# Side-chain substitutions in a nanobody designed against RNAP delta factor

A tyrosine borne on a helix stands out in this site on the RNAP delta factor of Clostridiales Family XVII Incertae Sedis. The sequence used may represent a single domain of the protein.

Target sequence: MQVTDAAYEVLKEHGQPMEVQDLLDETLRKLGQDREARQVARIYTEINLDVRFQYRGNSMWGLKEWLPKSVAKGSTGRSGGYDDEENGDVEEDEG

Starting nanobody (VHH) sequence: QVQLQESGGGLVQAGGSLRLSCAASGNISSIVTMGWYRQAPGKEREFVAAITRYGFTIYADSVKGRFTISRDNAKNTVYLQMNSLKPEDTAVYYCASNLGRYWGQGTQVTVSS

Modelled complex:
Amino acid sequence: MQVTDAAYEVLKEHGQPMEVQDLLDETLRKLGQDREARQVARIYTEINLDVRFQYRGNSMWGLKEWLPKSVAKGSTGRSGGYDDEENGDVEEDEG
Amino acid sequence: QVQLQESGGGLVQAGGSLRLSCAASGNISSIVTMGWYRQAPGKEREFVAAITRYGFTIYADSVKGRFTISRDNAKNTVYLQMNSLKPEDTAVYYCASNLGRYWGQGTQVTVSS
């Protein structure tokens, strides 16, 4: 199992953004690996480089697919964390 | 093409302090994580500390509480403040970006008892 696939599954199962330390701990647990600082740094680096993940500010990470369509197209960190866009603008089938 | 330049190494007595610097240049936008590794004679290079683009810090257990990593984004520079130094901290310290995609040339830290 790839490190980022494990992190993706952790977030999908959690269903909402996670604090980075919780995300890393659960990812390590899913991989069956000890919490070693080098491995923690590897997982974080790979999450940052993977397009599926979005930093939400305040040490929170989520999935880019959770963002509203207009925000997910390459939003900056400030715009990616707003939940006040619950008005049904997440019509994903229109790409 | 990231270039990394370390400075700040030297000789210090046990219990003393040093501050290492690592300046990055080149393709800065590709850097997600900057950090420090060290290698003592006859040993494998080991992870010391890293700081990520968003300020998350990670420390090896052997240095936690004694070392502090920080960054100055305006200068693209990362610092390692090393306090309460022990002889076992003696090593060549290497700056690395993205966990070793690019390496600096190393700076010697020697802690005498």
């Amino acid at each position: 199992m790839q490190v980022t696939d494990a992190a993706y599954e952790v977030l999908k199962e959690h269903g909402q953004p996670m604090e980075v330390q919780d995300l890393l701990d659960e990812t390590l647990r899913k991989l069956g690996q000890d919490r070693e600082a080098r491995q923690v740094a590897r997982i974080y680096t790979e999450i940052n480089l993977d397009v599926r993940f979005q930093y939400r500010g305040n040490s929170m990470w989520g999935l880019k697919e959770w963002l509203p369509k207009s925000v997910a197209k390459g939003s900056t960190g400030r715009s990616g964390g707003y939940d006040d866009e619950e008005n049904g603008d997440v019509e994903e089938d229109e790409g | 093409q990231v270039q990394l330049q370390e400075s700040g190494g030297g000789l210090v007595q046990a219990g003393g302090s040093l501050r290492l610097s690592c300046a990055a240049s080149g393709n800065i936008s590709s850097i997600v994580t900057m950090g420090w590794y060290r290698q003592a004679p006859g040993k494998e290079r080991e992870f010391v500390a890293a700081i990520t683009r968003y300020g998350f810090t990670i420390y090896a257990d052997s240095v936690k509480g004694r070392f502090t990593i920080s960054r100055d984004n305006a200068k693209n520079t990362v610092y390692l403040q090393m306090n309460s130094l022990k002889p076992e901290d003696t090593a060549v310290y290497y700056c690395a970006s993205n966990l070793g995609r690019y390496w600096g040339q190393g700076t010697q830290v020697t802690v005498s008892s």

Numbering runs sequentially along each chain and follows no antibody scheme. All structures and binding outcomes described here are computed predictions rather than measurements.

The tyrosine is target Y44. Its helical surroundings comprise V20, Q21, L24, A37, R38, V40, A41, R42, T45, N48 and L49, while strands supply Y55 and W61. The nanobody meets this surface with its three complementarity-determining loops (CDR1, CDR2 and CDR3) and framework residue F47. Each trial makes a substitution in the incumbent, the best design so far, and is judged against it.

## Trial 1: G55→N

Binder G55, in CDR2, has no stable contact with the target. With asparagine here, predicted binding is improved, and the variant becomes the incumbent. The new residue makes no lasting contact either, so contacts do not explain the gain. Asparagine tolerates many turn conformations typical of glycine while being less flexible, and may steady the loop.

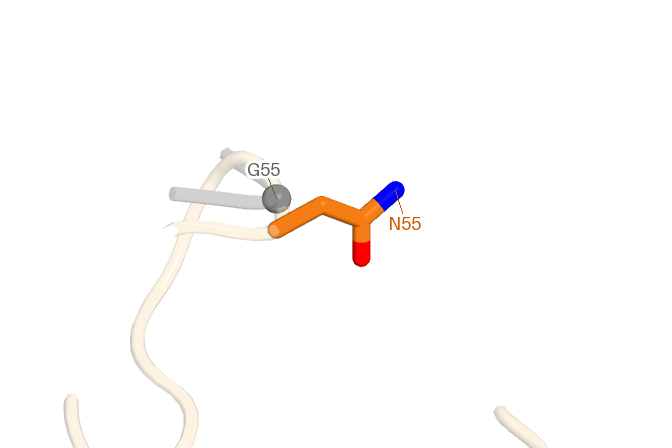
Binder G55→N, with no target residue near enough to draw; close-ups show the old side chain in gray, the new one in orange and target residues in blue. The close-ups each come from a single predicted structure, whose polar contacts are dashed; the discussion ignores those that don't recur across predictions.

## Trial 2: I58→Y

Binder I58, in CDR2, rests against target A37, V40 and A41. Tyrosine is predicted to impair binding severely. The variant cannot be placed on the target with confidence, so its contacts are unknown. A rigid phenol ring may be too bulky for such a close approach to the helix.

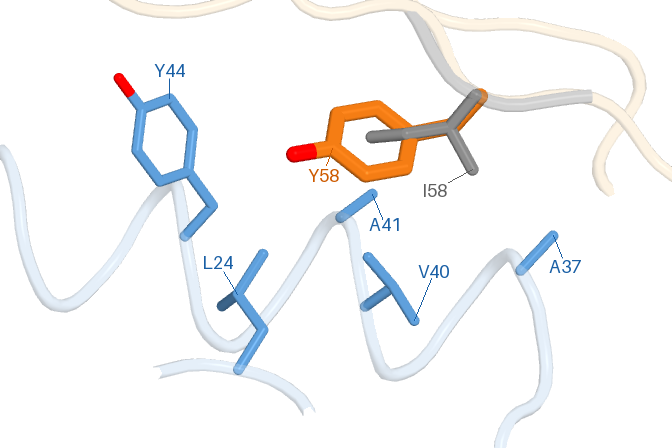
Binder I58→Y, superimposed on the incumbent's pose, with target L24, A37, V40, A41 and Y44.

## Trial 3: R53→P

Binder R53, in CDR2, forms a backbone hydrogen bond with target Y44. Predicted binding is reduced when proline replaces it. The bond survives and proline gains contact with target N48, but binder V32 loses contact with target T45. Proline's backbone constraint may disturb the seating of the neighboring loop.

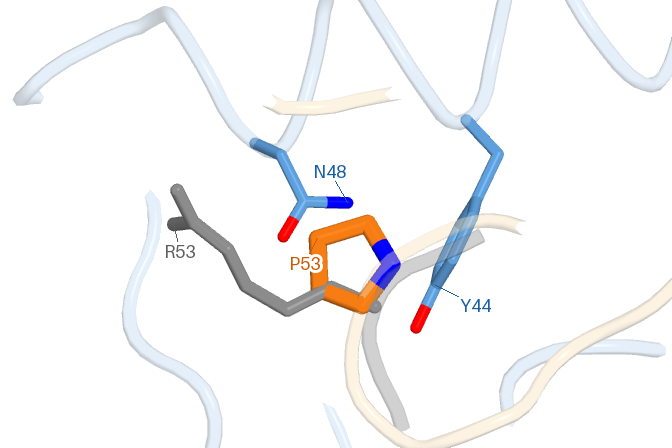
Binder R53→P beside target Y44 and N48.

## Trial 4: I58→F

Phenylalanine replaces binder I58, which covers target A37, V40 and A41. Predicted binding is greatly reduced, and no reliable binding orientation emerges. Because phenylalanine lacks tyrosine's hydroxyl yet fares similarly, the aromatic ring itself is the likely difficulty.

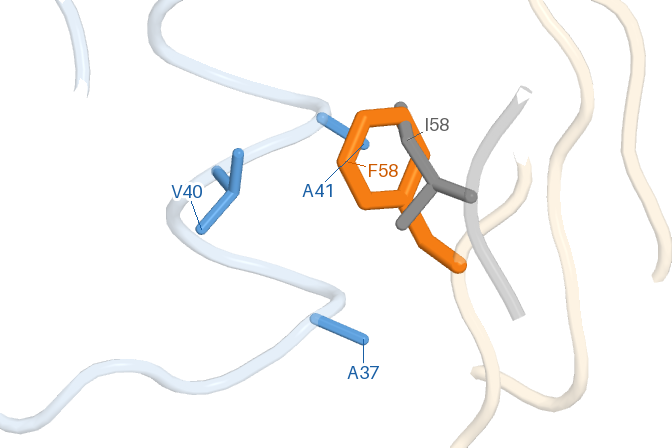
Binder I58→F with target A37, V40 and A41.

## Trial 5: I58→M

The same binder isoleucine, lying over target A37, V40 and A41, becomes methionine. This is predicted to impair binding, though less than the aromatic substitutions. Methionine still reaches target V40 and A41 but gives up A37. A flexible chain probably adapts better than a ring, without matching the compact, branched shape of isoleucine.

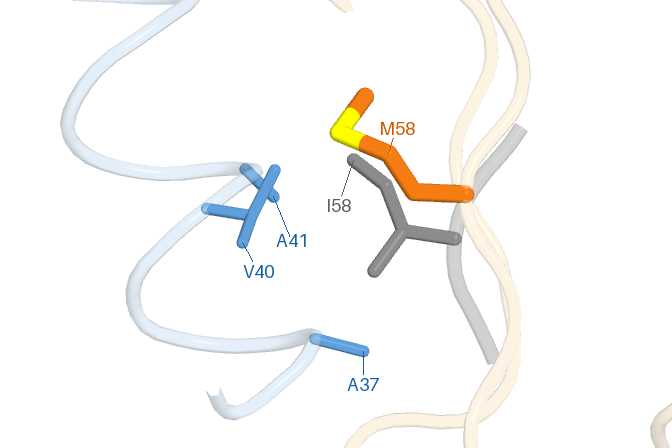
Binder I58→M next to target A37, V40 and A41.

## Trial 6: L99→Y

Binder L99, in CDR3, sits against target A41, R42 and T45. With tyrosine, predicted binding is reduced. The ring contacts target R38, R42 and T45 but not A41, the nanobody shifts, and binder V32 parts from target T45. Accommodating the ring may cost the close fit along the helix.

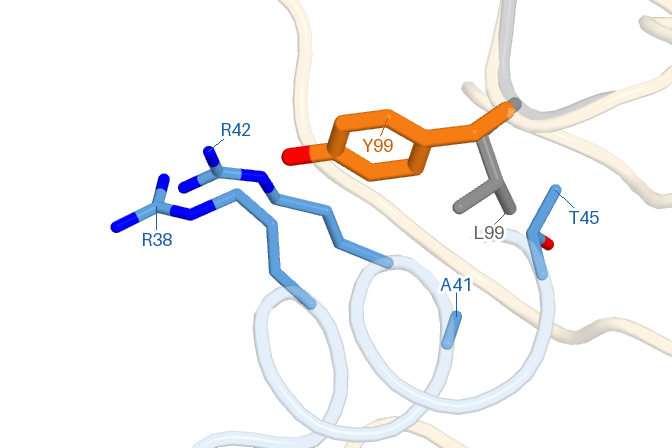
Binder L99→Y with target R38, A41, R42 and T45, the old binder superimposed on the new pose.

## Trial 7: R53→K

Lysine preserves the positive charge of binder R53, the CDR2 residue with a backbone hydrogen bond to target Y44. The substitution is predicted to impair binding. The bond disappears, and lysine only grazes target N48. Charge alone therefore seems insufficient to reproduce what arginine provides.

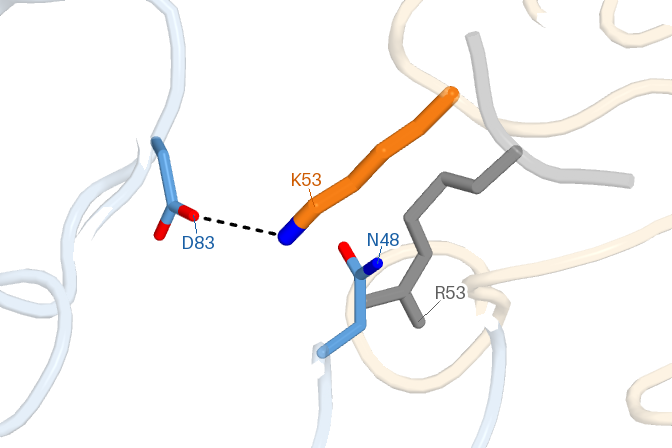
Binder R53→K with target N48 and D83.

## Trial 8: Y54→I

Binder Y54, in CDR2, lies against the target's strand residues Y55 and W61. Isoleucine brings a large reduction in predicted binding, and the variant's placement on the target is uncertain. A short, branched side chain probably cannot offer the reach and flat surface that suit these aromatic partners.

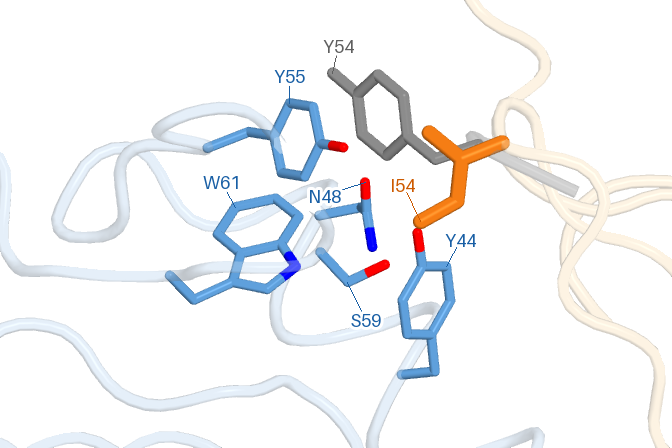
Binder Y54→I with target Y44, N48, Y55, S59 and W61.

## Trial 9: R53→Y

Tyrosine takes the place of binder R53, which is linked to target Y44 by a backbone hydrogen bond. Predicted binding is reduced. The new residue holds no persistent contact with the target, suggesting that in this incumbent the loop does not present the ring to a useful partner.

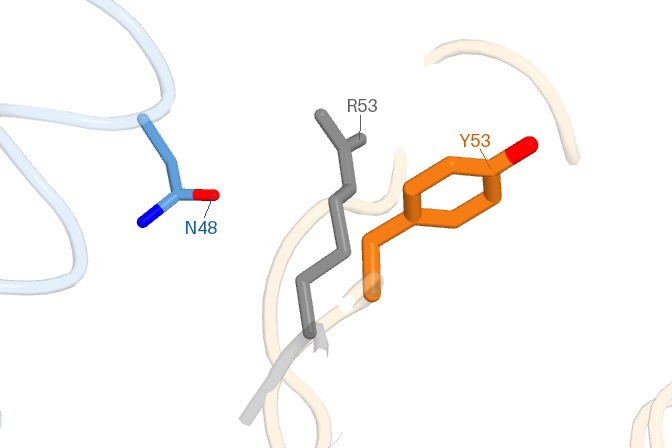
Binder R53→Y with target N48.

## Trial 10: L99→M

Binder L99, the CDR3 contact for target A41, R42 and T45, becomes methionine. The substitution is predicted to improve binding and is carried forward with G55→N. Methionine retains leucine's partners and adds target R38, although binder F56 loses contact with target Q21. Its unbranched chain can plausibly follow the nonpolar stems of the arginines while staying on A41, which tyrosine does not manage.

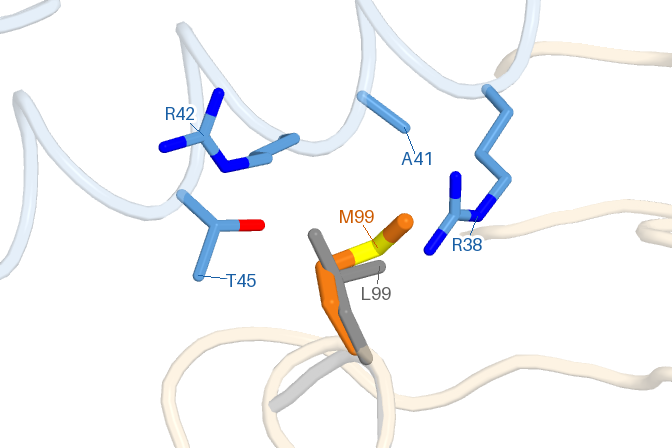
Binder L99→M with target R38, A41, R42 and T45, the old binder overlaid on the new pose.

## Trial 11: A50→V

Binder A50, in CDR2, makes only glancing contact with target A41. On enlargement to valine, predicted binding is sharply reduced. Valine makes fuller contact with A41, while binder F56 regains target Q21 and loses target V40. The added methyl groups may act as a wedge, filling one spot at the expense of the surrounding fit.

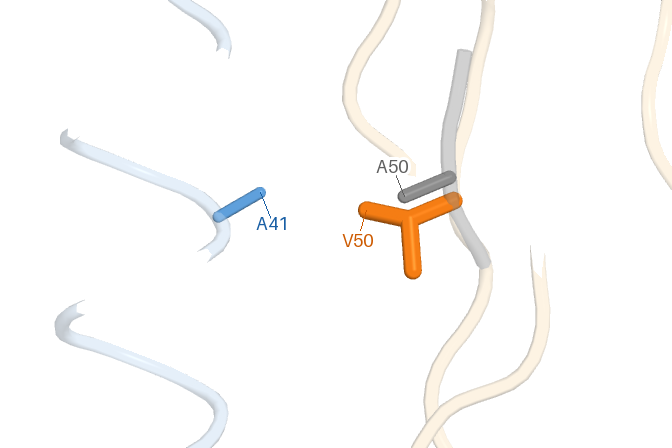
Binder A50→V beside target A41.

## Trial 12: R101→Y

Binder R101, in CDR3, has no consistent partner on the target. Tyrosine here is predicted to impair binding. It brushes target E46 and L49, and binder N98 gains contact with target T45, while binder I58 loses target V40. Removing a positive charge may be unfavorable against this acidic target, though the contacts do not establish that.

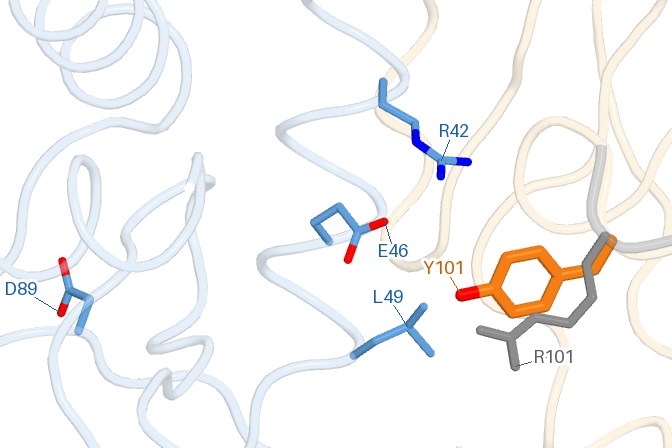
Binder R101→Y with target R42, E46, L49 and D89.

## Trial 13: T33→N

Binder T33, in CDR1, both hydrogen-bonds to target T45 and nestles against it. Predicted binding is greatly reduced with asparagine. Both interactions persist, and binder F56 trades target V40 for Q21, as in trial 11. The local contacts do not explain so large a loss; threonine's compact shape may allow the bond to form without displacing its neighbors.

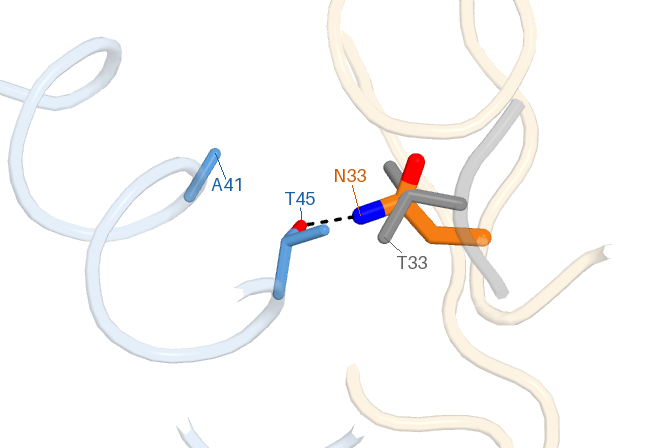
Binder T33→N with target A41 and T45.

## Trial 14: R53→N

In the current incumbent, binder R53 only skims target Y44 and N48. Replacing it with asparagine is predicted to impair binding. Yet asparagine hydrogen-bonds to both residues, binder T52 gains a hydrogen bond to target Y44, and binder F56 and N98 gain contact with target Q21 and T45, respectively. These additions do not account for the outcome. One possibility is that the new bonds fail to repay the cost of removing water from polar groups.

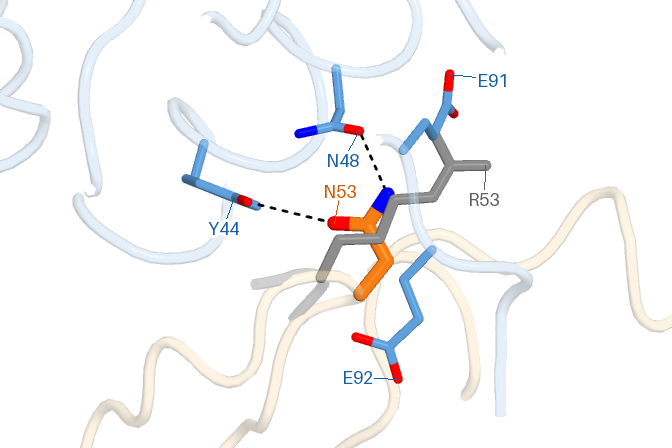
Binder R53→N with target Y44, N48, E91 and E92, the old binder superimposed on the new pose.

## Trial 15: Y54→H

Histidine replaces binder Y54, whose ring meets target Y55 and W61. A large drop in predicted binding follows. Histidine keeps target Y55 and forms a hydrogen bond to target Y44, but no longer engages W61. Together with trial 8, this suggests that the position needs a ring large enough to span both strand residues.

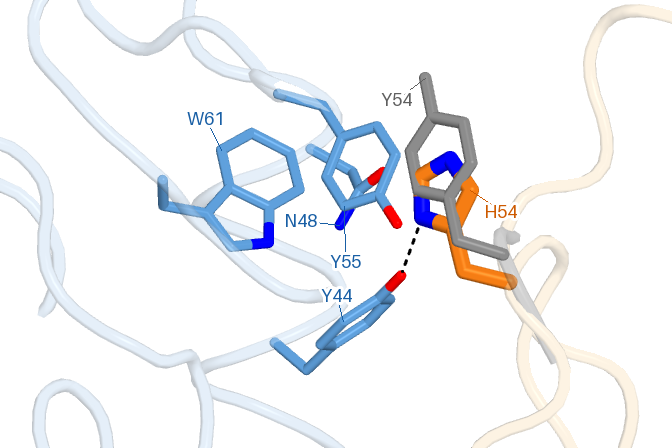
Binder Y54→H with target Y44, N48, Y55 and W61.

## Trial 16: T52→A

Binder T52, in CDR2, leans on target Y44. With alanine, predicted binding is improved, and the substitution joins G55→N/L99→M in the incumbent. Alanine keeps the Y44 contact as the nanobody shifts. Binder N98 gains target T45, while binder F56 and I58 lose target V40 and A41, respectively. The smaller side chain may let the loop settle more comfortably against the tyrosine, with no hydroxyl to bury.

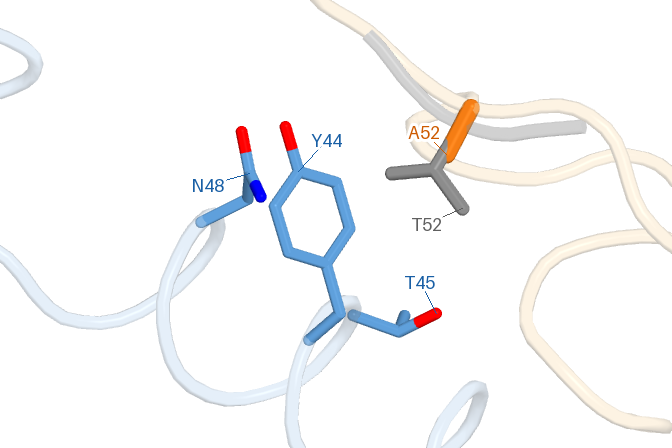
Binder T52→A with target Y44, T45 and N48.

## Trial 17: S30→M

Binder S30, in CDR1, lightly touches target L49. Predicted binding is essentially unchanged with methionine, and the incumbent is retained. The pose moves, but the longer side chain finds no stable partner, probably because this position lies at the rim of the interface.

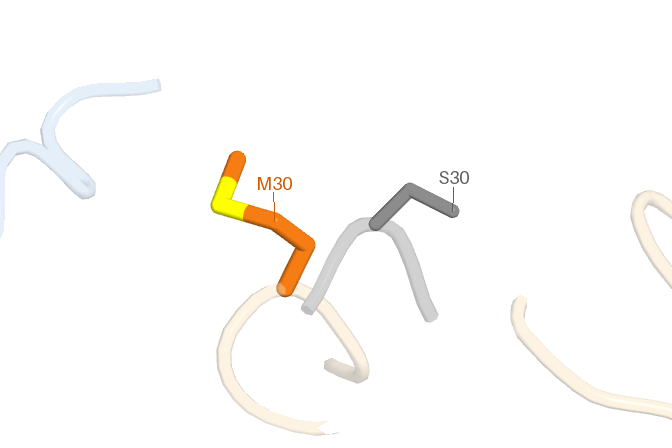
Binder S30→M, with no target residue close enough to be shown.

## Trial 18: R53→Y

Tyrosine again replaces binder R53, which makes its backbone hydrogen bond to target Y44 in an incumbent that now includes T52→A/L99→M. Predicted binding is about the same, so arginine stays. Unlike in trial 9, tyrosine preserves the bond and also lies against target N48. The intervening substitutions may have repositioned the loop to accept the ring, although neither is tested alone for this effect.

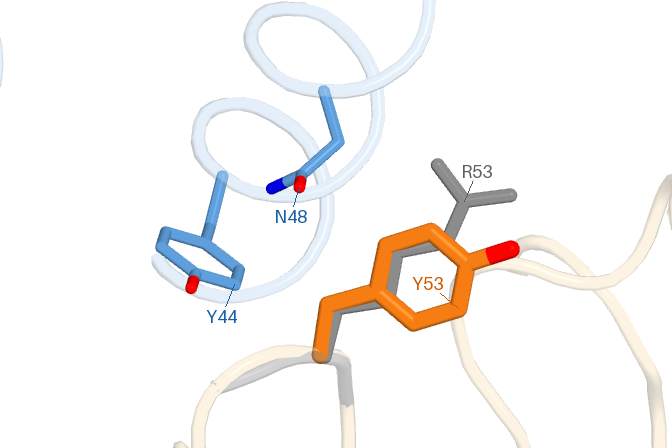
Binder R53→Y with target Y44 and N48.

## The best design and what the target favors

The best design carries T52→A/G55→N/L99→M. Its predicted binding is greatly improved over the start, and its interface is modelled with confidence.

Final nanobody sequence: QVQLQESGGGLVQAGGSLRLSCAASGNISSIVTMGWYRQAPGKEREFVAAIARYNFTIYADSVKGRFTISRDNAKNTVYLQMNSLKPEDTAVYYCASNMGRYWGQGTQVTVSS

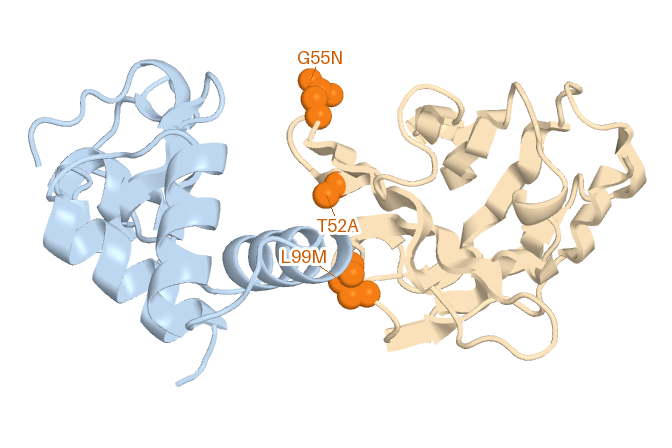
The whole final complex, with the target in pale blue, the binder in pale orange and side chains that differ from the start as orange spheres.

The predictions favor a binder that fits closely along the target's helical surface from A37 to L49. Compact side chains suit the closest approaches: alanine at binder positions 50 and 52, isoleucine at 58 against target A37 and V40, and threonine at 33, hydrogen-bonded to target T45. At binder position 99, flexible methionine is preferred for the surface formed by target R38, A41, R42 and T45. At position 54, tyrosine is favored for spanning target Y55 and W61.

Binder F56 covers target V20, L24 and Y44, binder F47 meets target A37, R38 and A41, and binder V32 and N98 adjoin target T45, though no alternatives are tested at these positions. Within CDR2, asparagine is favored over glycine at 55 despite lacking a stable contact, and nothing tried surpasses arginine at 53.

The predictions argue against aromatic rings at binder positions 58 and 99, extra bulk at 50, smaller residues at 54, asparagine at 33 and tyrosine at 101. They also caution against adding hydrogen bonds for their own sake, since this surface appears to reward a well-matched shape more than additional polar contacts.